# Nanobody design against a halobacterial DUF7124 protein

A phenylalanine projects from a helix at one end of this site, which also takes in a tryptophan-bearing helix and several acidic loops. The target was a DUF7124 domain-containing protein from Halobacteria. All structures and binding effects described here were computed, and none was measured in a laboratory.

Target sequence: MSITGGSDGGEMTLAFSLAAIERLADPKAALEDARQWSRHVGVVDHDRSGVERVVEAHDLPQDYDLGDLDIWLALEGIRDDADTPRYVYVATTEDDRRPADFLDWEFQLVGDAAERAGWPLAEDDEE

Starting nanobody: EVQLVESGGGVVQPGGSLRLSCAASGFTFSISTMYWYRQAAGIERELIASIDSDGSTKYVDSVKGRFTISRDNSENTMYLQMNSLRAEDTGLYYCAALDPSSRGIRKGLKSYWGQGTLVTVSS

The predicted pose of the binder on its target:
């Protein structure tokens, strides 16, 4: 399974957690790139005000108007309304897999997704 | 006005059972998917079970086989039967619904929530 495996007309609905966005060196470039093969792209997180701040601050593609939903109901509502064959949730920990599994979304760690797509990751504070 | 009111929480020993209820009003319950969430102290609340309008159910792995969600459309009430309770089941339990009329990727989605009922599992 490839995150970059687009089919005719953008056959994927793609959601990133806020933490996943923060792991990308250039999240705007990454999400604009993803839009070439995903019909819907955006950020979904429990921290709704954080999502709004990050989307505005980085001028991110955001196809999802989530209102006051948490991530569980947001992923459910997006899936109920989107008409694509694949739903992929990109996040940062294996615990984040739980909402995806419950709601029948495919799950990828952002490190794996970025490697496949060629998106640079933000540098760690290792020093 | 939409209202969801949980009841049935309490203190129980490990291995015990509780039955929670969620009384709903102000929307068309029979066509709505209903959800149970729980929230442990210091943690974001998590969805644990759902039941759709045709009675199909889903559960997270940590409660599967121990909890049973059900609904009674004639009483506008959803239930959660909790068996074999464990200390990690302690928390506030909320019922929720997603407003079916506010669906849409590009429209604000709206959810309805109860105020929660406390479940404490301790010896």
């Amino acid at each position: 399974m490839s995150i970059t495996g687009g089919s005719d007309g953008g056959e994927m609905t793609l959601a990133f957690s806020l933490a996943a966005i923060e792991r990308l060196a250039d999240p705007k470039a990454a999400l604009e790139d993803a839009r070439q093969w995903s019909r819907h792209v955006g950020v979904v997180d429990h921290d709704r005000s954080g999502v709004e701040r990050v989307v505005e601050a980085h001028d991110l593609p955001q196809d999802y108007d989530l209102g006051d939903l948490d991530i569980w109901l947001a992923l459910e509502g997006i899936r109920d309304d989107a008409d694509t064959p694949r739903y992929v949730y990109v996040a940062t920990t294996e615990d984040d897999r739980r909402p995806a599994d419950f709601l029948d979304w495919e799950f990828q760690l952002v490190g794996d997704a970025a490697e496949r797509a060629g998106w640079p990751l933000a540098e760690d504070d290792e020093e | 006005e939409v209202q969801l009111v949980e009841s049935g929480g309490g203190v129980v020993q490990p291995g015990g059972s509780l039955r929670l209820s969620c009384a709903a009003s102000g929307f068309t319950f029979s066509i709505s998917t209903m959800y149970w969430y729980r929230q442990a102290a210091g943690i974001e609340r998590e969805l644990i079970a759902s039941i759709d309008s045709d009675g199909s159910t889903k559960y997270v792995d940590s409660v599967k086989g121990r909890f049973t969600i059900s609904r009674d459309n004639s009483e506008n009430t959803m239930y959660l039967q909790m068996n074999s309770l464990r200390a990690e089941d302690t928390g506030l339990y909320y019922c929720a619904a997603l407003d079916p009329s506010s669906r849409g990727i590009r429209k604000g989605l709206k959810s309805y929530w109860g105020q929660g009922t406390l479940v404490t599992v301790s010896s």

Numbering is sequential along each chain and follows no antibody scheme. In the starting model, the binder's CDR2 and framework met target Trp72 and Phe102, while CDR3 set Ile105 in a pocket lined by target His40, Tyr64 and Ile78. Each design was built on the best design so far and compared with it, and changes were carried forward only after a predicted gain.

## 1. L98A+R103K+I105S

L98A+R103K+I105S brought a large predicted loss, with no reliable pose. Binder Leu98 had rested on target Leu69 and Glu76, while binder Arg103 only grazed the surface. Shrinking both Leu98 and the pocket-filling Ile105 probably removed useful nonpolar packing.

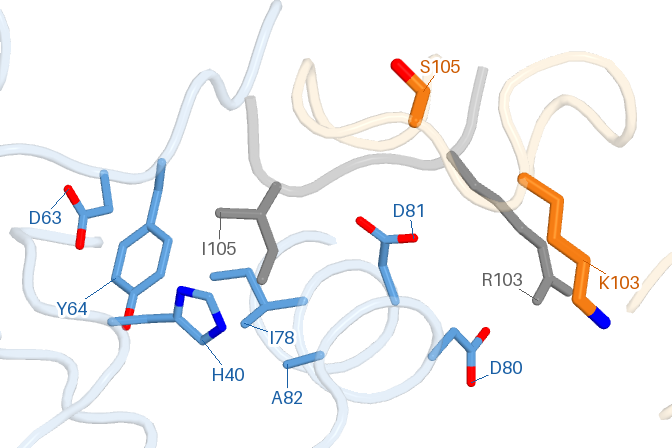
I105S and R103K on the earlier pose near target His40, Tyr64 and Asp80, with old side chains gray, new ones orange and target residues blue. The close-ups each come from a single predicted structure, whose polar contacts are dashed; the text goes by what most predictions agree on, which may be fewer bonds.

## 2. R103N+R106A

R103N+R106A left predicted binding essentially unchanged. Binder Arg106 had paired with target Asp63 but also sat near the positive target Arg35. Alanine instead made a backbone hydrogen bond to target Asp81, and binder Asn103 found no lasting contact. Neither arginine seemed essential in this pose.

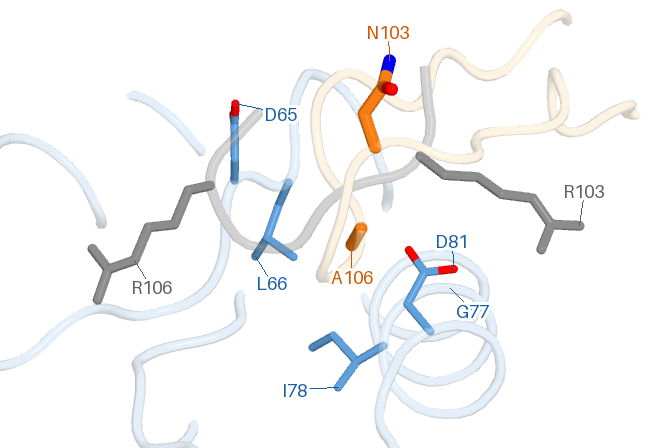
R106A and R103N near target Asp65 and Asp81, with the old binder overlaid on the new pose.

## 3. R103K+G108N

R103K+G108N was predicted to be neutral. Binder Lys103 formed a salt bridge with target Asp80, and binder Asn108 added packing to an existing backbone bond with target Asp65. Elsewhere, binder Ser50 left target Phe102, and the added contacts yielded no net benefit.

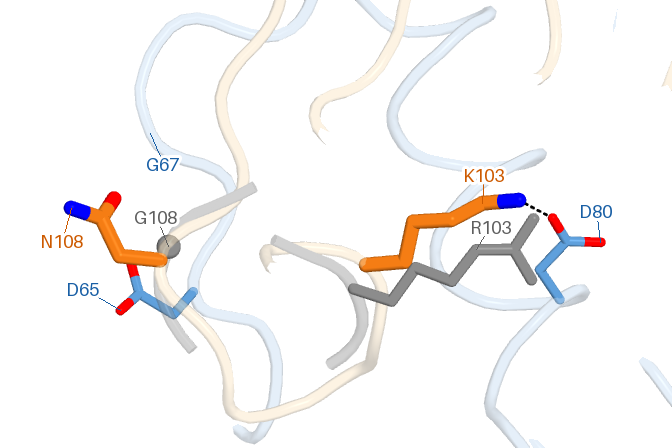
G108N and R103K beside target Asp65, Gly67 and Asp80.

## 4. L98K+I105M+K110I

With L98K+I105M+K110I came a large predicted loss, and the binder could not be placed with confidence. Its Lys110 had only brushed target Leu69. Charging position 98 beside that leucine, or losing isoleucine's branched shape in the pocket, may have mattered more.

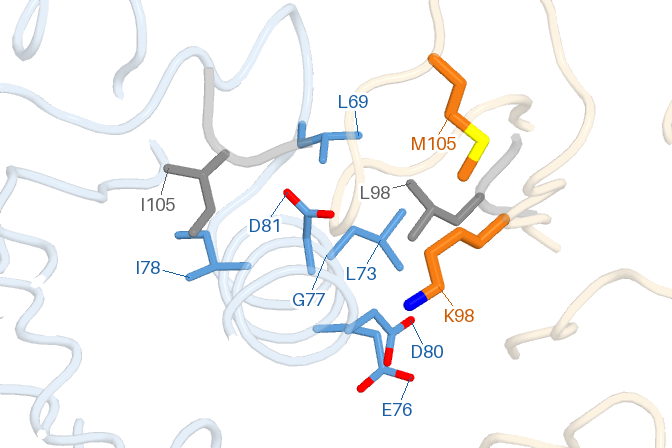
I105M and L98K on the earlier pose, near target Leu69, Glu76 and Ile78.

## 5. G104Y+R106D+L109S

G104Y+R106D+L109S produced a predicted loss and an uncertain pose. Binder Leu109 had covered target Leu69 and Gly77, a patch that small, polar serine would suit poorly. The design also enlarged a glycine and put an acid where arginine had paired with target Asp63, so any of the three could have contributed.

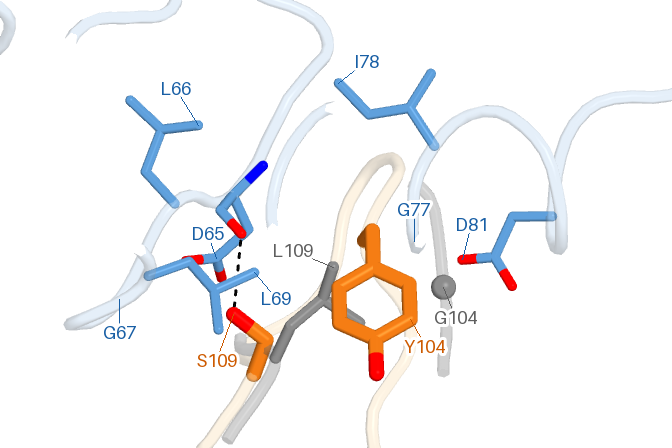
G104Y and L109S near target Asp65, Leu69, Gly77 and Asp81.

## 6. I105K+S111K

I105K+S111K gave a large predicted loss, leaving no dependable pose. One lysine replaced the binder's pocket residue, and the other replaced a serine lying close to target Leu69 and Leu73. Although the site is acidic overall, these positions may have held the new charges against nonpolar surface.

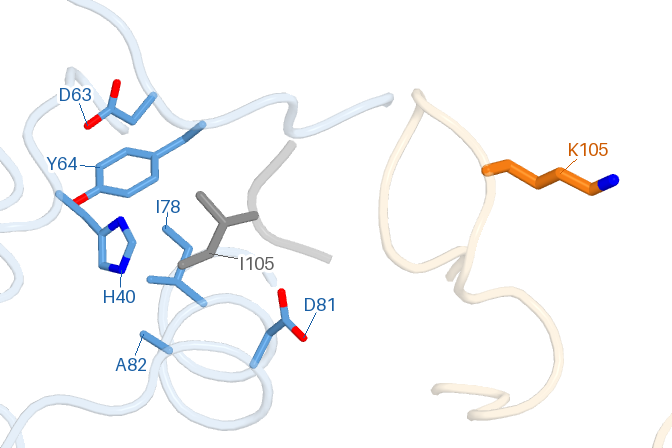
I105K on the earlier pose, among target His40, Tyr64 and Ile78.

## 7. K58Y+S111A

K58Y+S111A delivered a predicted gain and became the best design so far. Binder Lys58 had touched target Phe102 and paired with target Asp104. Tyrosine gave up that salt bridge but packed against target Trp72, Arg98 and Phe102, whose flat groups suit an aromatic ring. Binder Ala111 settled on target Leu73, which serine had scarcely touched, and binder Asp61 gained a salt bridge to target Arg98. Better packing at either changed position could explain the result.

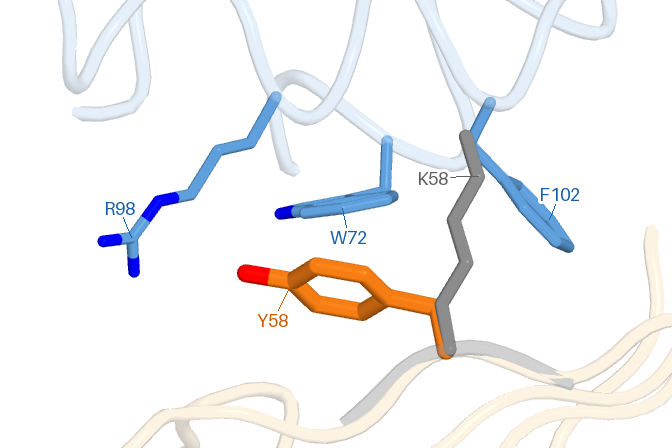
K58Y against target Trp72, Arg98 and Phe102, with the old binder overlaid on the new pose.

## 8. R106N+L109F

R106N+L109F led to a predicted loss. Binder Asn106 lacked the salt bridge to target Asp63. Binder Phe109 kept leucine's backbone bond with target Asp65 but exchanged target Ala74 for Leu66 and Ile78. The missing charge or the bulkier ring may have been responsible.

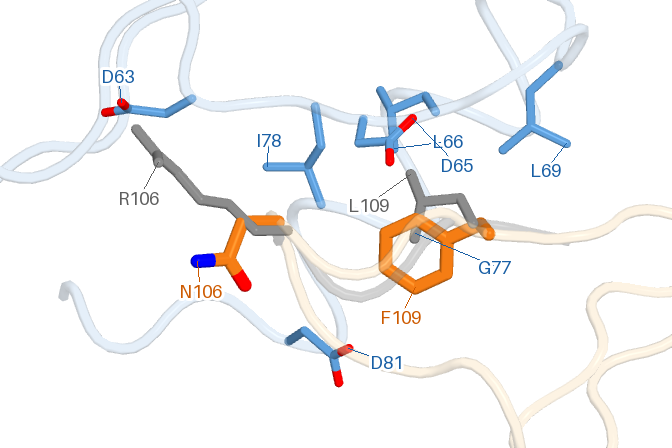
L109F and R106N near target Asp63, Asp65, Leu69 and Ile78.

## 9. S50W+L98D

For S50W+L98D, the predicted loss was large and the pose unresolved. Binder Ser50 had sat against target Phe102, perhaps with too little room for tryptophan. Binder Leu98 had lain on target Glu76 and Gly77, where aspartate would face a like charge.

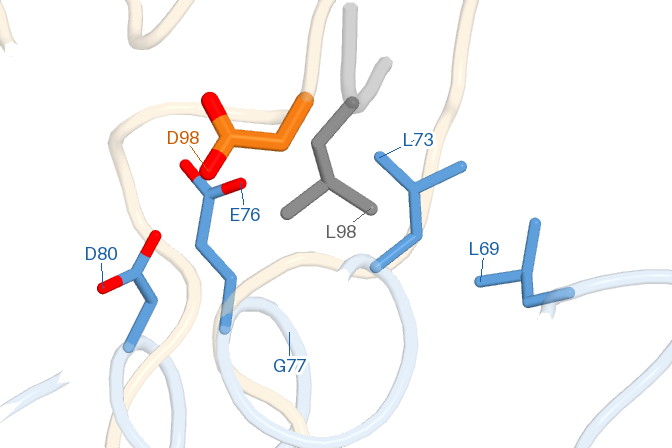
L98D on the earlier pose, facing target Leu73, Glu76 and Gly77.

## 10. Y58S+L109W

Y58S+L109W resulted in a predicted loss. Of tyrosine's three target partners, binder Ser58 kept only Phe102, and the salt bridge from binder Asp61 disappeared. Binder Trp109 gained a hydrogen bond to target Asp81 but lost the backbone bond with target Asp65. Either side of the interface could have suffered.

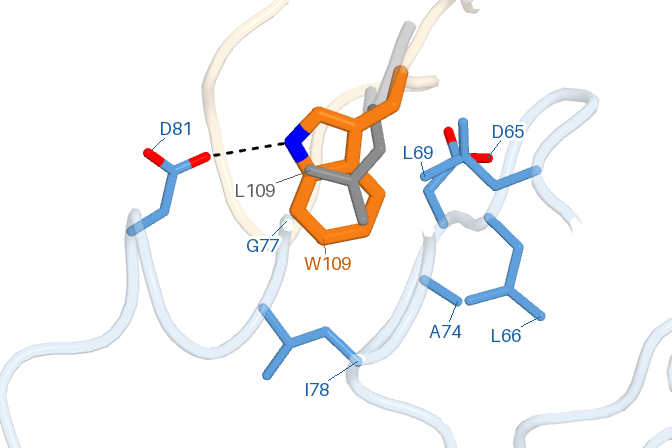
L109W among target Asp65, Leu69, Ile78 and Asp81.

## 11. G104Y+L109Y

The outcome of G104Y+L109Y was a predicted loss. Both binder positions kept their backbone bonds, to target Asp81 and Asp65 respectively, while binder Tyr109 traded target Ala74 for Ile78. These modest differences did not clearly explain the result.

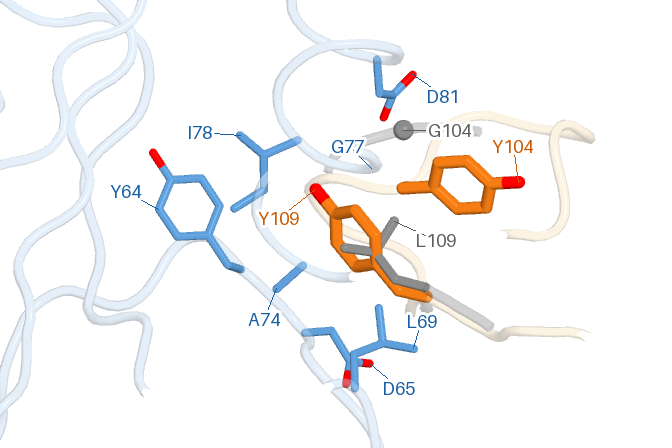
L109Y and G104Y near target Asp65, Ala74, Ile78 and Asp81.

## 12. S32A+Y58E+G104R

S32A+Y58E+G104R caused a large predicted loss, and no trustworthy pose emerged. Binder Ser32 had made no stable contact. Likelier causes were removing the ring that lay against target Trp72 and Phe102, or replacing the flexible glycine bonded to target Asp81.

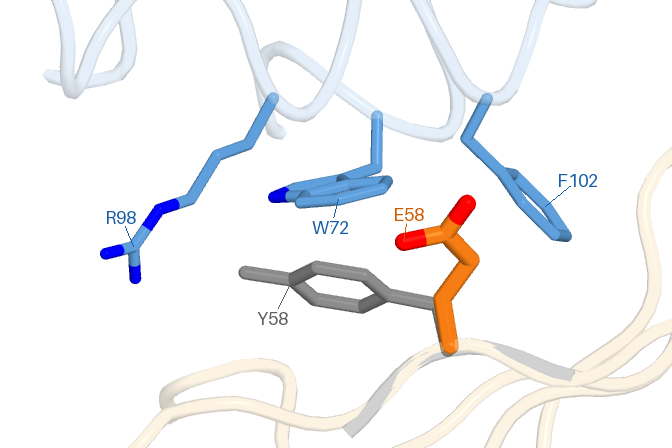
Y58E on the earlier pose, beside target Trp72, Arg98 and Phe102.

## 13. Y58V+I105T

Y58V+I105T showed a large predicted loss, without a reliable pose. Valine was probably too short to span target Trp72, Arg98 and Phe102, while threonine put a smaller, more polar side chain at the His40 pocket. This design could not separate the two effects.

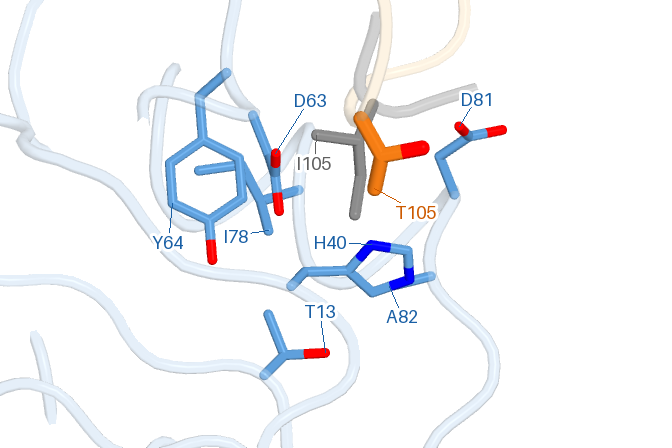
I105T near target His40, Tyr64 and Ile78.

## 14. D52K+R103K

D52K+R103K earned a predicted gain, and both changes were kept. Binder Asp52 had only skimmed target Phe102. Lysine packed against it, hydrogen-bonded to its backbone and formed a salt bridge with target Asp104. Binder position 103 stayed peripheral, so the contacts pointed toward the charge reversal, although it was never tested alone.

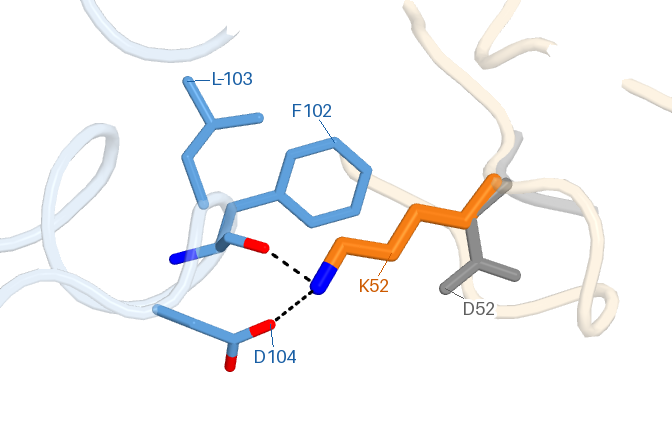
D52K beside target Phe102, Leu103 and Asp104.

## 15. Y35N+S56A+I105T

Y35N+S56A+I105T yielded a predicted gain and was carried forward. Binder Asn35 gave up tyrosine's packing and its hydrogen bond to target Glu76, binder Ala56 stayed marginal, and binder Thr105 made no lasting contact.

CDR3, however, rearranged. Binder Arg106 moved away from target Arg35 and took over the pocket, hydrogen-bonding to target His40, while binder Lys103 and Gly104 engaged target Gly77. This arrangement may have outweighed the lost contacts. I105T had also appeared in design 13, so its outcome evidently depended on the accompanying residues.

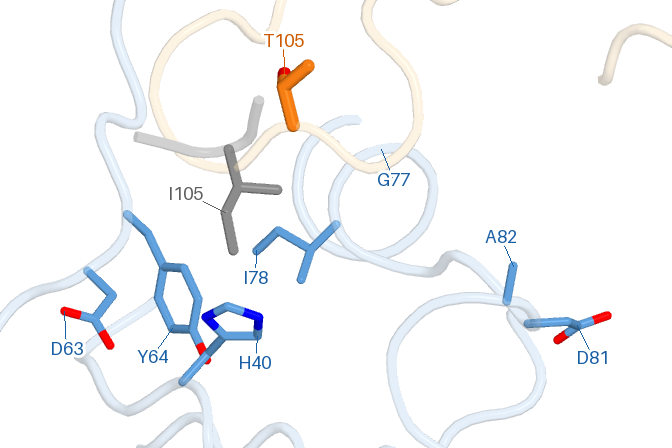
I105T with target His40, Tyr64, Gly77 and Ile78.

## 16. S50Y+T57K

S50Y+T57K ended in a large predicted loss. Binder Tyr50 packed on target Phe102 and Leu103 and bonded to the Phe102 backbone, but the pose shifted and binder Lys52 lost its hold on target Phe102 and Asp104. Binder Lys57 found no steady partner. The tyrosine appeared to displace a more useful neighbor.

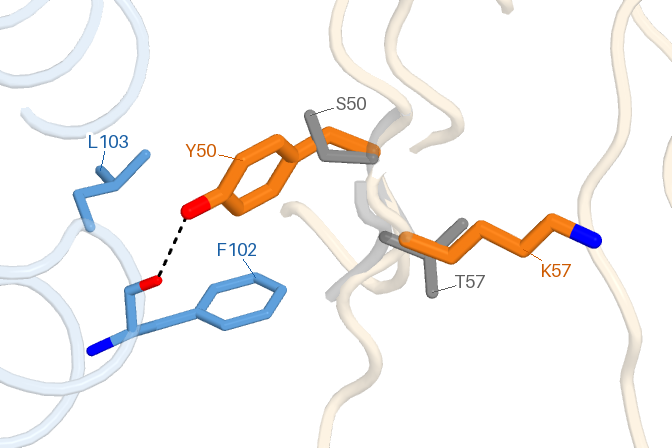
S50Y and T57K near target Phe102 and Leu103, with the old binder overlaid on the new pose.

## 17. G104R+A111V

G104R+A111V registered a predicted loss. Binder Val111 added packing on target Leu69, but the backbone bond from binder position 104 switched from target Gly77 to Asp81. Binder Leu98 and Lys103 also left Gly77, and binder Arg106 left target Tyr64, suggesting that the rearranged loop favored glycine.

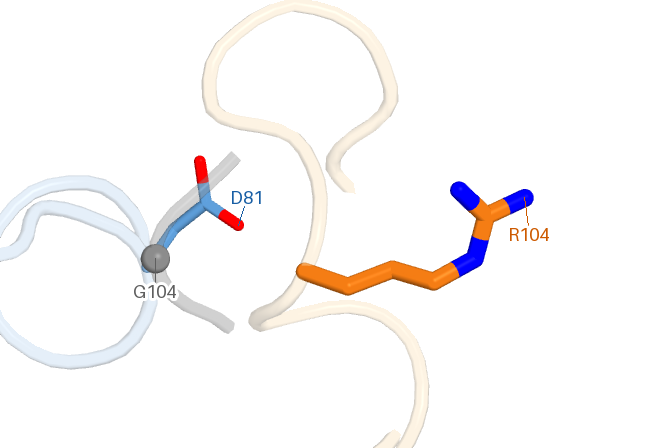
G104R beside target Asp81, with the old binder overlaid on the new pose.

## 18. S50I+K103R+R106E

S50I+K103R+R106E came out as a predicted loss. Binder Arg106 had filled the pocket, bonded to the backbones of target Asp65 and Ile78, and paired with target Asp83. Glutamate merely grazed target Asp63, plausibly repelled by the surrounding acids. New contacts from binder Ile50 to target Trp72 and binder Arg103 to target Asp81 apparently did not compensate.

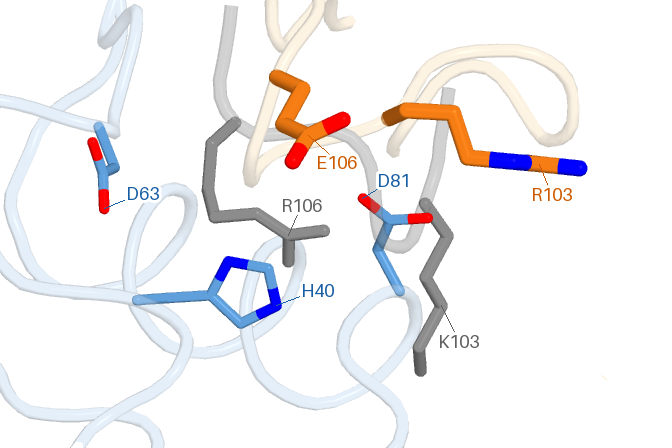
R106E and K103R near target His40, Asp63 and Asp81, with the old binder overlaid on the new pose.

## What the predictions favor

Design 15 was the best overall, a large predicted gain over the start with a confidently modelled interface. It carried Y35N+D52K+S56A+K58Y+R103K+I105T+S111A.

Final nanobody: EVQLVESGGGVVQPGGSLRLSCAASGFTFSISTMNWYRQAAGIERELIASIKSDGATYYVDSVKGRFTISRDNSENTMYLQMNSLRAEDTGLYYCAALDPSSKGTRKGLKAYWGQGTLVTVSS

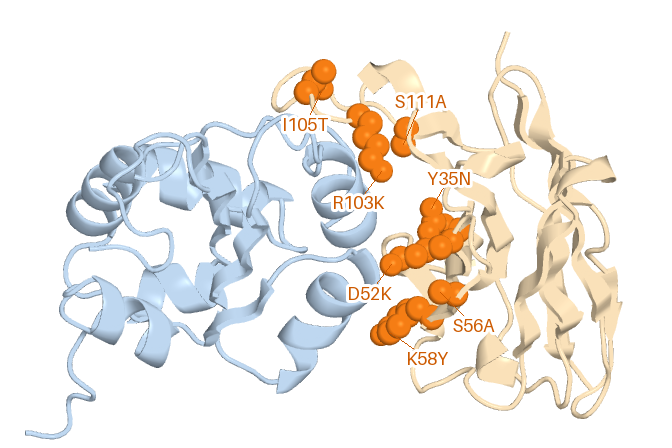
The final complex, with the target pale blue, the binder pale orange and side chains changed from the start as orange spheres.

Around target Trp72 and Phe102, the predictions favored an aromatic ring at binder position 58, a lysine at 52 to reach target Asp104, and a small residue at 50. Binder Tyr37, Leu47 and Asp61 added framework support against target Asp70, Trp72 and Arg98, respectively.

From target Leu69 to Gly77, they favored aliphatic binder residues: leucines at 98 and 109 and alanine at 111. The target's His40 pocket accepted either binder Ile105 or, in the best design, Arg106, with Gly104 providing a backbone bond nearby.

The changes to avoid in the binder were bulk at 50 or 104, charge at 98, aromatic rings at 109, acids at 106 and removal of the ring at 58. Each appeared only alongside other changes, so these preferences remain inferences.